Mutating a helical minibinder against N-alpha-acetyltransferase 40

Target, N-alpha-acetyltransferase 40 from Betaproteobacteria: MSTDAFTADTEHADTRPQPPAASRNGAFSLHPILVSDPELEYCLQLAHQNMSPYLERRGEQFSDGRWREFAPHSEFYLIVDDLDLTHAHVGFVSVRHDPDCPLALHIGDVQIEATQQNRGAGSTALQSVEHLAQSRGLSELTLNVFRDNPALRLYERFGFQLIDTQFYKYKMRKTL

Starting binder, 71 residues: MKLEIKNIDPGLAKVVLKRVKENLEKAKKLKNIDLERAKEYLEEANDLLKEYVPSKQAKEVFKQVKEEFEK

Backbone model:
Amino acid sequence: MSTDAFTADTEHADTRPQPPAASRNGAFSLHPILVSDPELEYCLQLAHQNMSPYLERRGEQFSDGRWREFAPHSEFYLIVDDLDLTHAHVGFVSVRHDPDCPLALHIGDVQIEATQQNRGAGSTALQSVEHLAQSRGLSELTLNVFRDNPALRLYERFGFQLIDTQFYKYKMRKTL
Amino acid sequence: MKLEIKNIDPGLAKVVLKRVKENLEKAKKLKNIDLERAKEYLEEANDLLKEYVPSKQAKEVFKQVKEEFEK
């Protein structure tokens, strides 16, 4: 299913408030890439790693080829830790047009590296996508999430509401 | 059977239809072996259509997919 290849689990634990200034909190920003850039392979490998368990529970395998076929139809952004002097990326997001919601920016992937979770990267990335949508004159965000993905609670806390129940996934929407 | 998707980027339409047809072929191979699994492949095709294709057209295309499966 294409949503399984491009729609990924989001880091739900990153919605927690970060500790106060005594510990270094990551400051995250989005950095655009082209699908022709070598960094697309990082996005593919991370999506493959994060999504394989969900697909395997359904008797499916993640297909790198299928992911690549859909990738040209999305915009990709690396999530960068601005406080890391190496400017290491910690994940990526992808966005595209929603065919049913012309005022929405659809989030296809939100993927955070397992070792980088619980640092606010996911919630900061969602906030940045919200600002991106508003800068384009859009007024909604949409996404799909597996029904058994704990990230559902993250999306609800971020203001998304369920608008459709699909076979394996929920479609959710946030009005901006 | 001729499945068409209009009013989206033609490149995207081609990729979507390719995967819908693959799922239909998997469903047809399983129809008399594991009907529940066959129907899951059809539902995956439907979810794919709903994600990338305007709802009215997605329903029309899925209707044709179901008709082909029942043949």
């Amino acid at each position: 299913m294409s949503t399984d290849a491009f729609t990924a689990d989001t880091e739900h634990a990153d919605t927690r408030p970060q500790p106060p200034a005594a510990s270094r909190n990551g400051a995250f920003s989005l950095h655009p890439i082209l699908v022709s850039d070598p960094e697309l392979e990082y996005c593919l490998q991370l999506a493959h790693q994060n999504m394989s368990p969900y697909l395997e529970r359904r008797g499916e395998q993640f297909s790198d080829g299928r992911w690549r076929e859909f990738a040209p139809h999305s915009e990709f952004y690396l999530i960068v830790d601005d406080l890391d002097l190496t400017h290491a990326h910690v994940g990526f997001v992808s966005v595209r047009h929603d065919p049913d919601c012309p005022l929405a920016l659809h989030i296809g992937d939100v993927q955070i590296e397992a070792t980088q979770q619980n640092r606010g990267a996911g919630s900061t990335a969602l906030q940045s996508v919200e600002h991106l949508a508003q800068s384009r004159g859009l007024s909604e965000l949409t996404l799909n999430v597996f029904r058994d993905n704990p990230a559902l609670r993250l999306y609800e806390r971020f203001g998304f509401q369920l608008i459709d129940t699909q076979f394996y996934k929920y479609k959710m929407r946030k009005t901006l | 059977m001729k499945l068409e998707i209009k009013n989206i980027d033609p490149g995207l339409a081609k990729v979507v239809l390719k995967r819908v047809k693959e799922n239909l072929e998997k469903a047809k191979k399983l129809k008399n072996i594991d009907l529940e699994r066959a129907k899951e492949y059809l539902e995956e095709a439907n979810d794919l259509l709903k994600e990338y294709v305007p709802s009215k057209q997605a329903k029309e295309v899925f209707k044709q997919v179901k008709e082909e499966f029942e043949k």

The binder's first helix lay against a target helix bearing R66, E69 and F70. Its second helix reached the target loops containing E60, F167 and Y168 and the strand containing R96, while its third began beside target D100. All structures and binding outcomes here were computed from models of the complex, and none was measured.

1. E22Y+E44K replaced binder E22, which formed a salt bridge with target R66, and binder E44, which touched target Y168 near the like-charged E60. Predicted affinity fell sharply, and no reliable binding mode emerged. Losing the salt bridge may have outweighed any relief of repulsion, but the mutations were not tested separately.

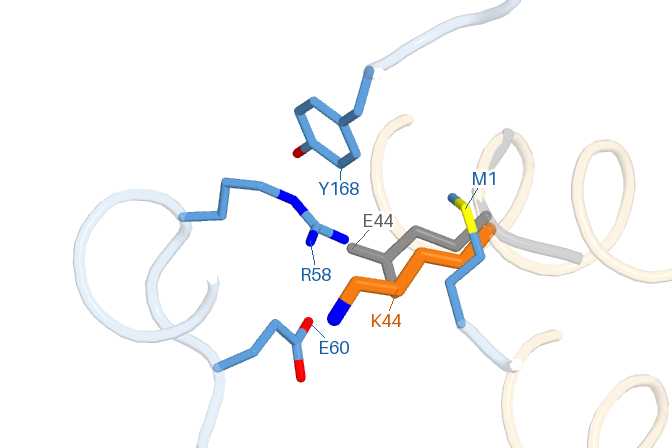
E44K overlaid on the earlier pose, with the old side chain gray, the new one orange, and target R58, E60 and Y168 blue. Throughout, dashed lines are the polar contacts of just the one model drawn; a bond that most other predictions lack is treated as absent in the text.

2. E44Y+D47V changed the same glutamate along with binder D47, which lay against target F167 and hydrogen-bonded to its backbone. The pair was predicted to be advantageous and was carried forward. Y44 contacted target M1, E60, F167 and Y168, V47 met target Q166 and Y168, and binder Y41 now touched target E60. Trading acids for aromatic and nonpolar surface probably suited this patch, though neither mutation could be credited alone.

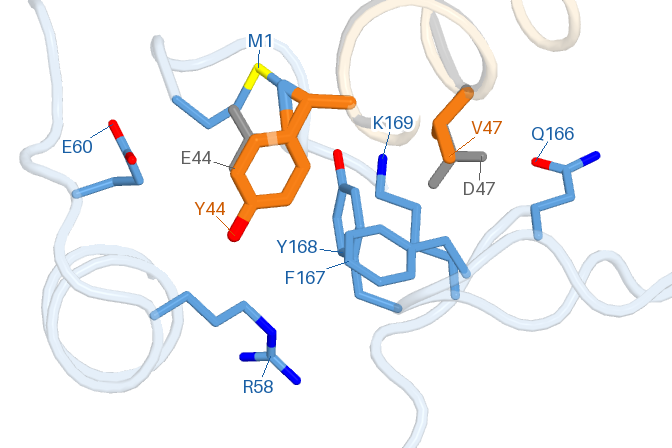
E44Y+D47V among target E60, Q166, F167 and Y168.

3. S55N altered a serine that hydrogen-bonded to target D100 through both backbone and side chain. The predicted effect was negative. N55 kept only the backbone bond, and binder K50 lost contact with target Q166, although binder R19 gained a salt bridge to target E69. The short hydroxyl probably fitted D100 better than the longer amide.

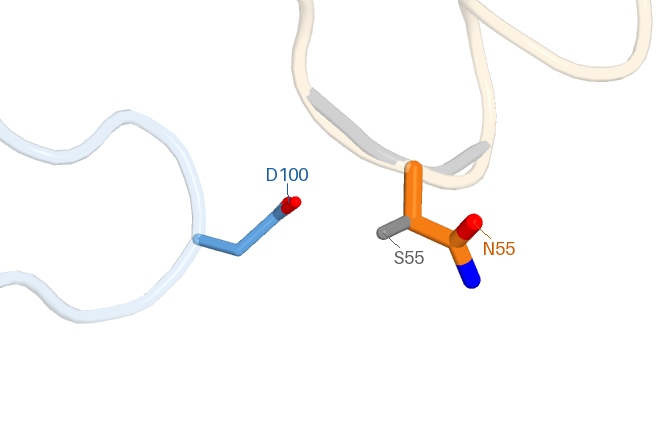
S55N beside target D100.

4. Y44M exchanged the tyrosine lying against target M1, E60, F167 and Y168 for a flexible thioether. It was predicted to be severely damaging, and the binder could not be placed with confidence. Hydrophobicity alone was apparently insufficient, which suggested a role for the ring, its hydroxyl or both.

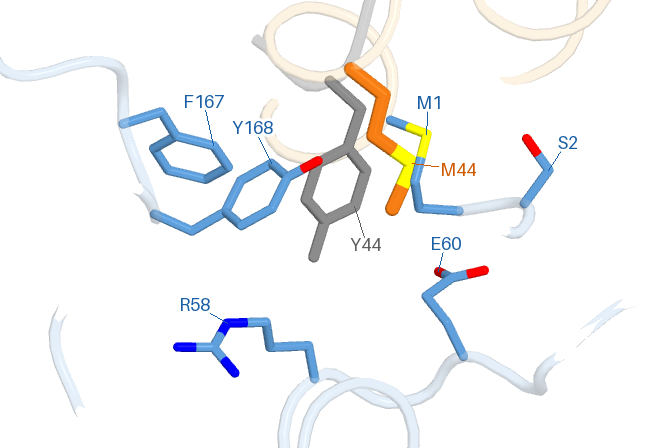
Y44M overlaid on the earlier pose, near target E60, F167 and Y168.

5. K18R+R19K swapped neighboring basic residues: K18 was paired with target E69, while R19 rested on target R66 and F70. Predicted affinity fell steeply. The binder shifted, with R18 forming a salt bridge to target D164 and K19 finding no stable partner. Since charge was conserved, side-chain shape probably mattered at one or both positions.

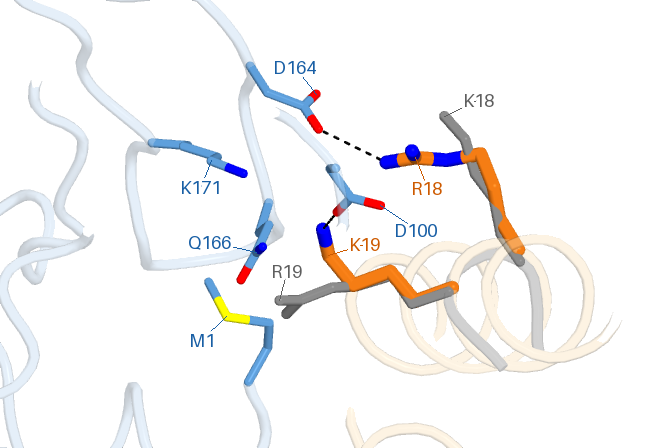
K18R+R19K with the old binder overlaid on the new pose, near target D100, D164 and Q166.

6. Y44V+E51D shortened both the tyrosine at the target's F167 and Y168 loop and binder E51, which had salt bridges to target R96 and K169 and a backbone hydrogen bond to R96. The predicted effect was strongly negative, with no dependable complex to inspect. Given design 4, losing the tyrosine was a plausible cause, though D51 may have contributed.

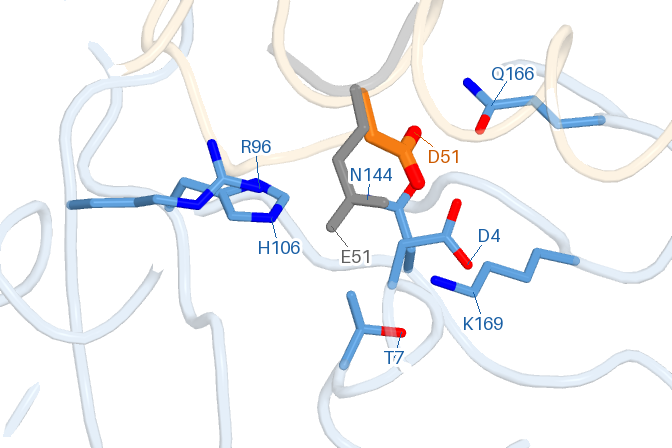
E51D overlaid on the earlier pose, near target R96, N144 and K169.

7. R19Y replaced the arginine that touched target F70 and sat against the similarly charged target R66. Predicted affinity rose, and the mutation joined E44Y+D47V in the best design so far. Y19 packed against target R66, E69 and F70 and hydrogen-bonded to E69, while binder K18 added packing against that glutamate. Tyrosine likely removed repulsion while offering both a broad ring and a polar tip.

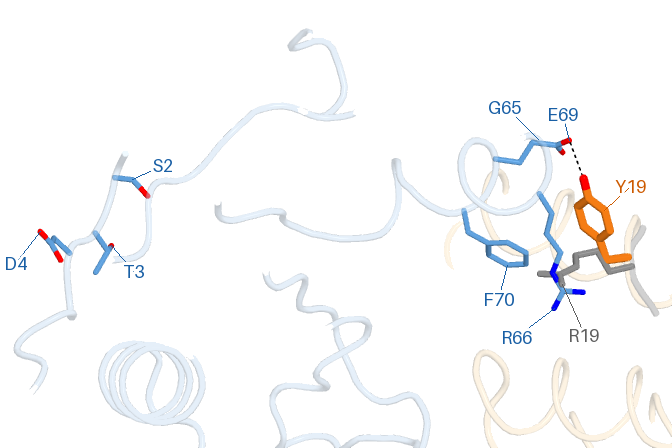
R19Y beside target R66, E69 and F70.

8. V16M lengthened a valine in contact with target F70. This was expected to reduce affinity. M16 still touched F70, but binder V47 lost its contact with target Q166. The longer side chain may have disturbed how the helices sat on the target.

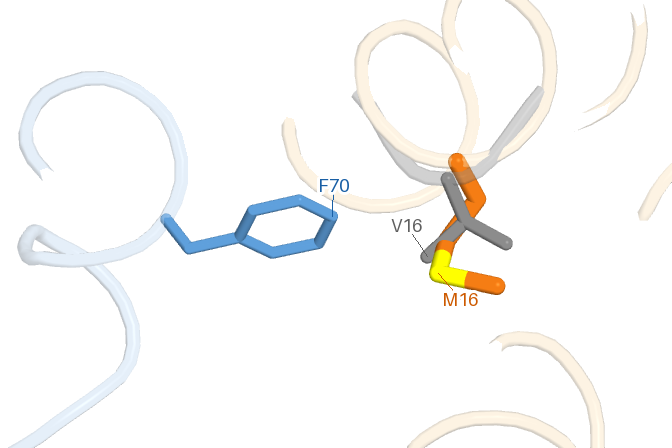
V16M next to target F70.

9. Y52P put proline in place of a second-helix tyrosine resting on target F70 and R96. It was predicted to be highly damaging, and no convincing bound arrangement remained. Proline removes the aromatic ring and a backbone hydrogen-bond donor, so both packing and helix geometry could have suffered.

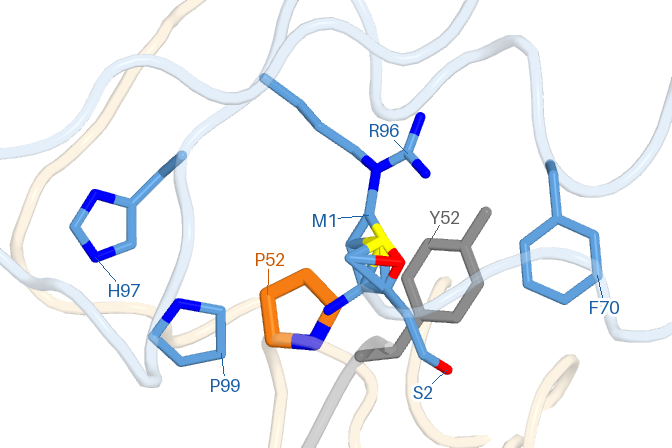
Y52P near target F70, R96 and P99.

10. E51L replaced the glutamate that now had a salt bridge to target K169 and a backbone hydrogen bond to target R96. It was predicted to be tolerated, with affinity about the same, and was not kept. L51 retained the backbone bond and touched target N144, while binder V47 gained contact with target F167. New packing may have offset the lost charge pair.

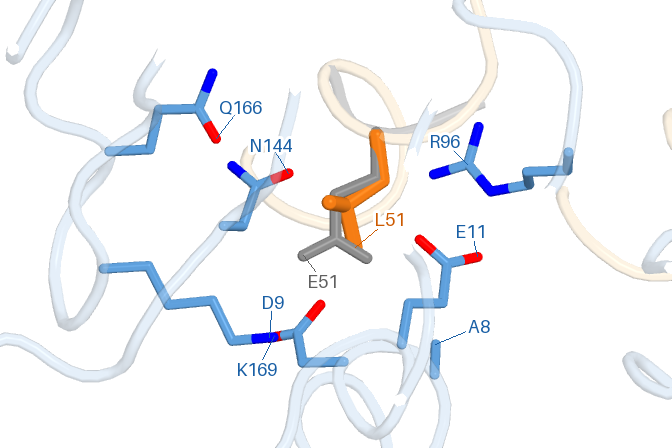
E51L among target R96, N144 and K169.

11. V15W+Y44M enlarged a valine touching target E69 and F70 and replaced the tyrosine against target E60, F167 and Y168. Predicted affinity fell far below that of the best design so far, and the binder's placement was uncertain. Y44M alone had already been very damaging, so this said little about tryptophan at position 15.

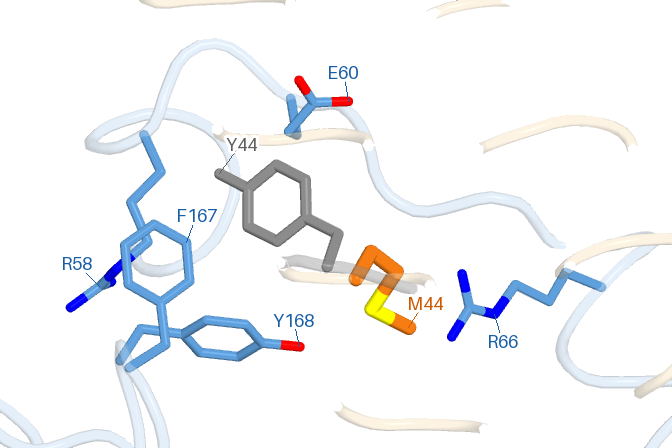
Y44M overlaid on the earlier pose, with target R58, E60, F167 and Y168.

12. V15P changed only that first-helix valine beside target E69 and F70. The predicted effect was negative. P15 kept F70 but lost E69, and binder L48 also came away from F70, although binder G11 gained a backbone hydrogen bond to target H73. Proline may have distorted the helix enough to loosen the surrounding packing.

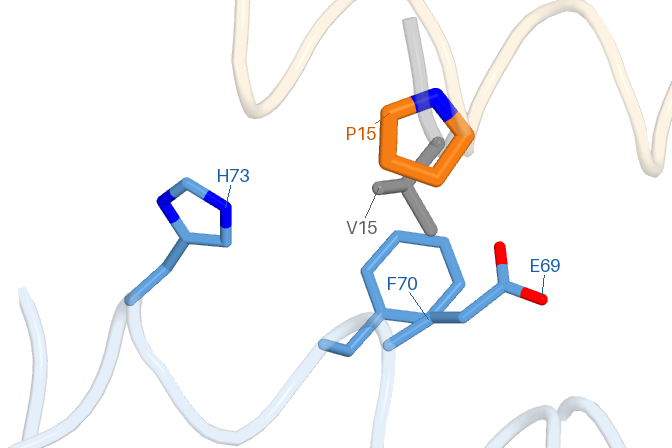
V15P beside target E69, F70 and H73.

13. L12S+V15Y altered the leucine against target F70 and H73 and the valine against target E69 and F70. The combination was expected to reduce affinity greatly, and it gave no trustworthy binding mode. Serine may have supplied too little nonpolar surface, or tyrosine too much bulk.

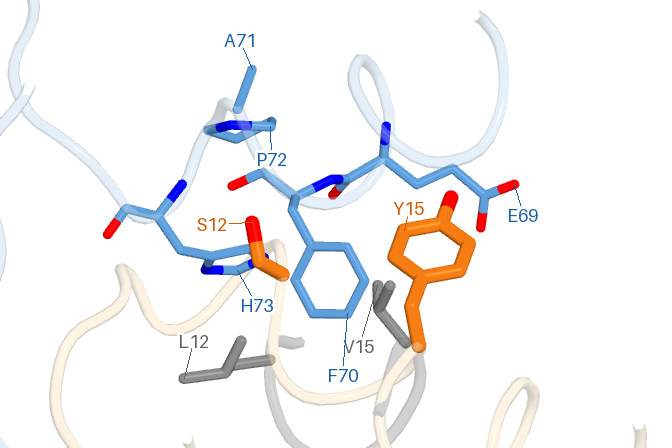
L12S+V15Y overlaid on the earlier pose, near target E69, F70 and H73.

14. R37T+Y52L replaced binder R37, which hydrogen-bonded to the backbone of target R58 and G59 and paired with E60, and binder Y52, which lay on target F70 and R96. Predicted affinity dropped sharply, leaving no reliable contacts to interpret. Shorter side chains probably weakened the hold at one or both ends of the second helix.

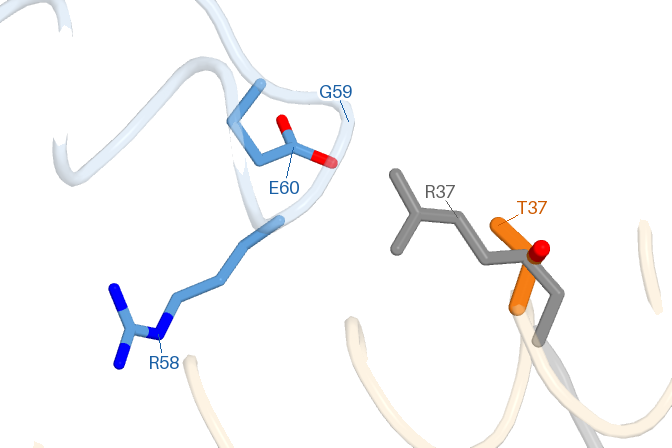
R37T overlaid on the earlier pose, beside target R58, G59 and E60.

15. Y19M substituted the tyrosine that covered target R66, E69 and F70 and hydrogen-bonded to E69. The predicted effect was strongly negative, and the binder had no well-defined position. Methionine is also neutral, so the gain in design 7 likely depended on tyrosine's ring or hydroxyl, beyond simply removing a charge.

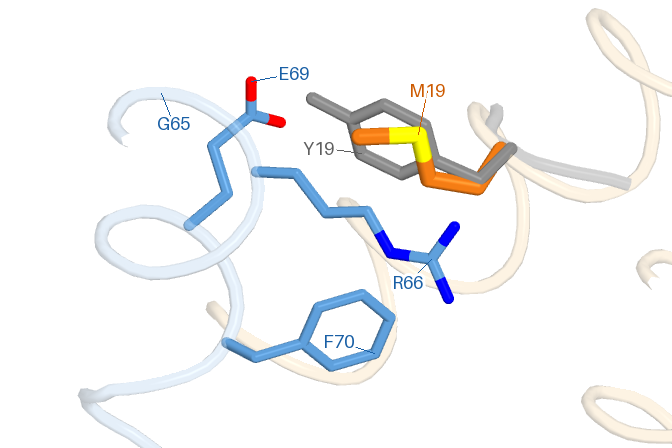
Y19M overlaid on the earlier pose, near target R66, E69 and F70.

16. R37E+S55D placed acids where arginine had gripped target R58, G59 and E60 and serine had bonded to target D100. The pair was predicted to be damaging. E37 made no lasting contact, D55 kept only the backbone bond, and binder Y41 lost its hydrogen bond and packing with target E60. Each new acid sat near a target acid, so repulsion was plausible at either site.

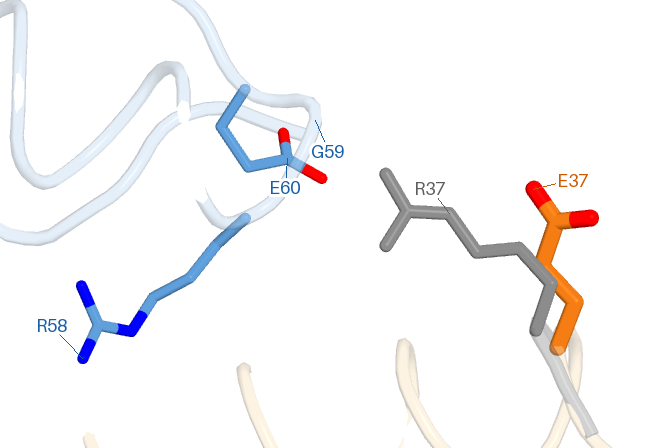
R37E beside target R58, G59 and E60.

The best overall was design 7, carrying R19Y+E44Y+D47V, with a confidently modelled interface and far better predicted binding than the start.

Its sequence: MKLEIKNIDPGLAKVVLKYVKENLEKAKKLKNIDLERAKEYLEYANVLLKEYVPSKQAKEVFKQVKEEFEK

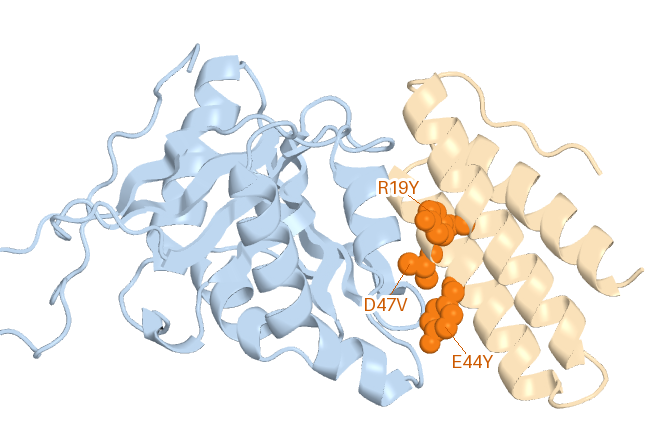
The final complex, with the target pale blue, the binder pale orange and the side chains from R19Y+E44Y+D47V as orange spheres.

Against this target, the predictions favored tyrosine at binder position 19, facing target R66, E69 and F70, and at position 44, facing target E60, F167 and Y168, with binder V47 alongside. Around target F70, they favored keeping the nonpolar cluster of binder L12, V15, V16, L48 and Y52. The preferred polar contacts joined binder R37 to the target's E60 loop, binder K18 to target E69 and binder S55 to target D100, though R37 and K18 were only changed alongside other residues. Binder position 51 accepted either glutamate or leucine. The predictions argued against methionine at 16, 19 or 44, proline at helical positions 15 or 52, and like charges facing target E60, R66 or D100.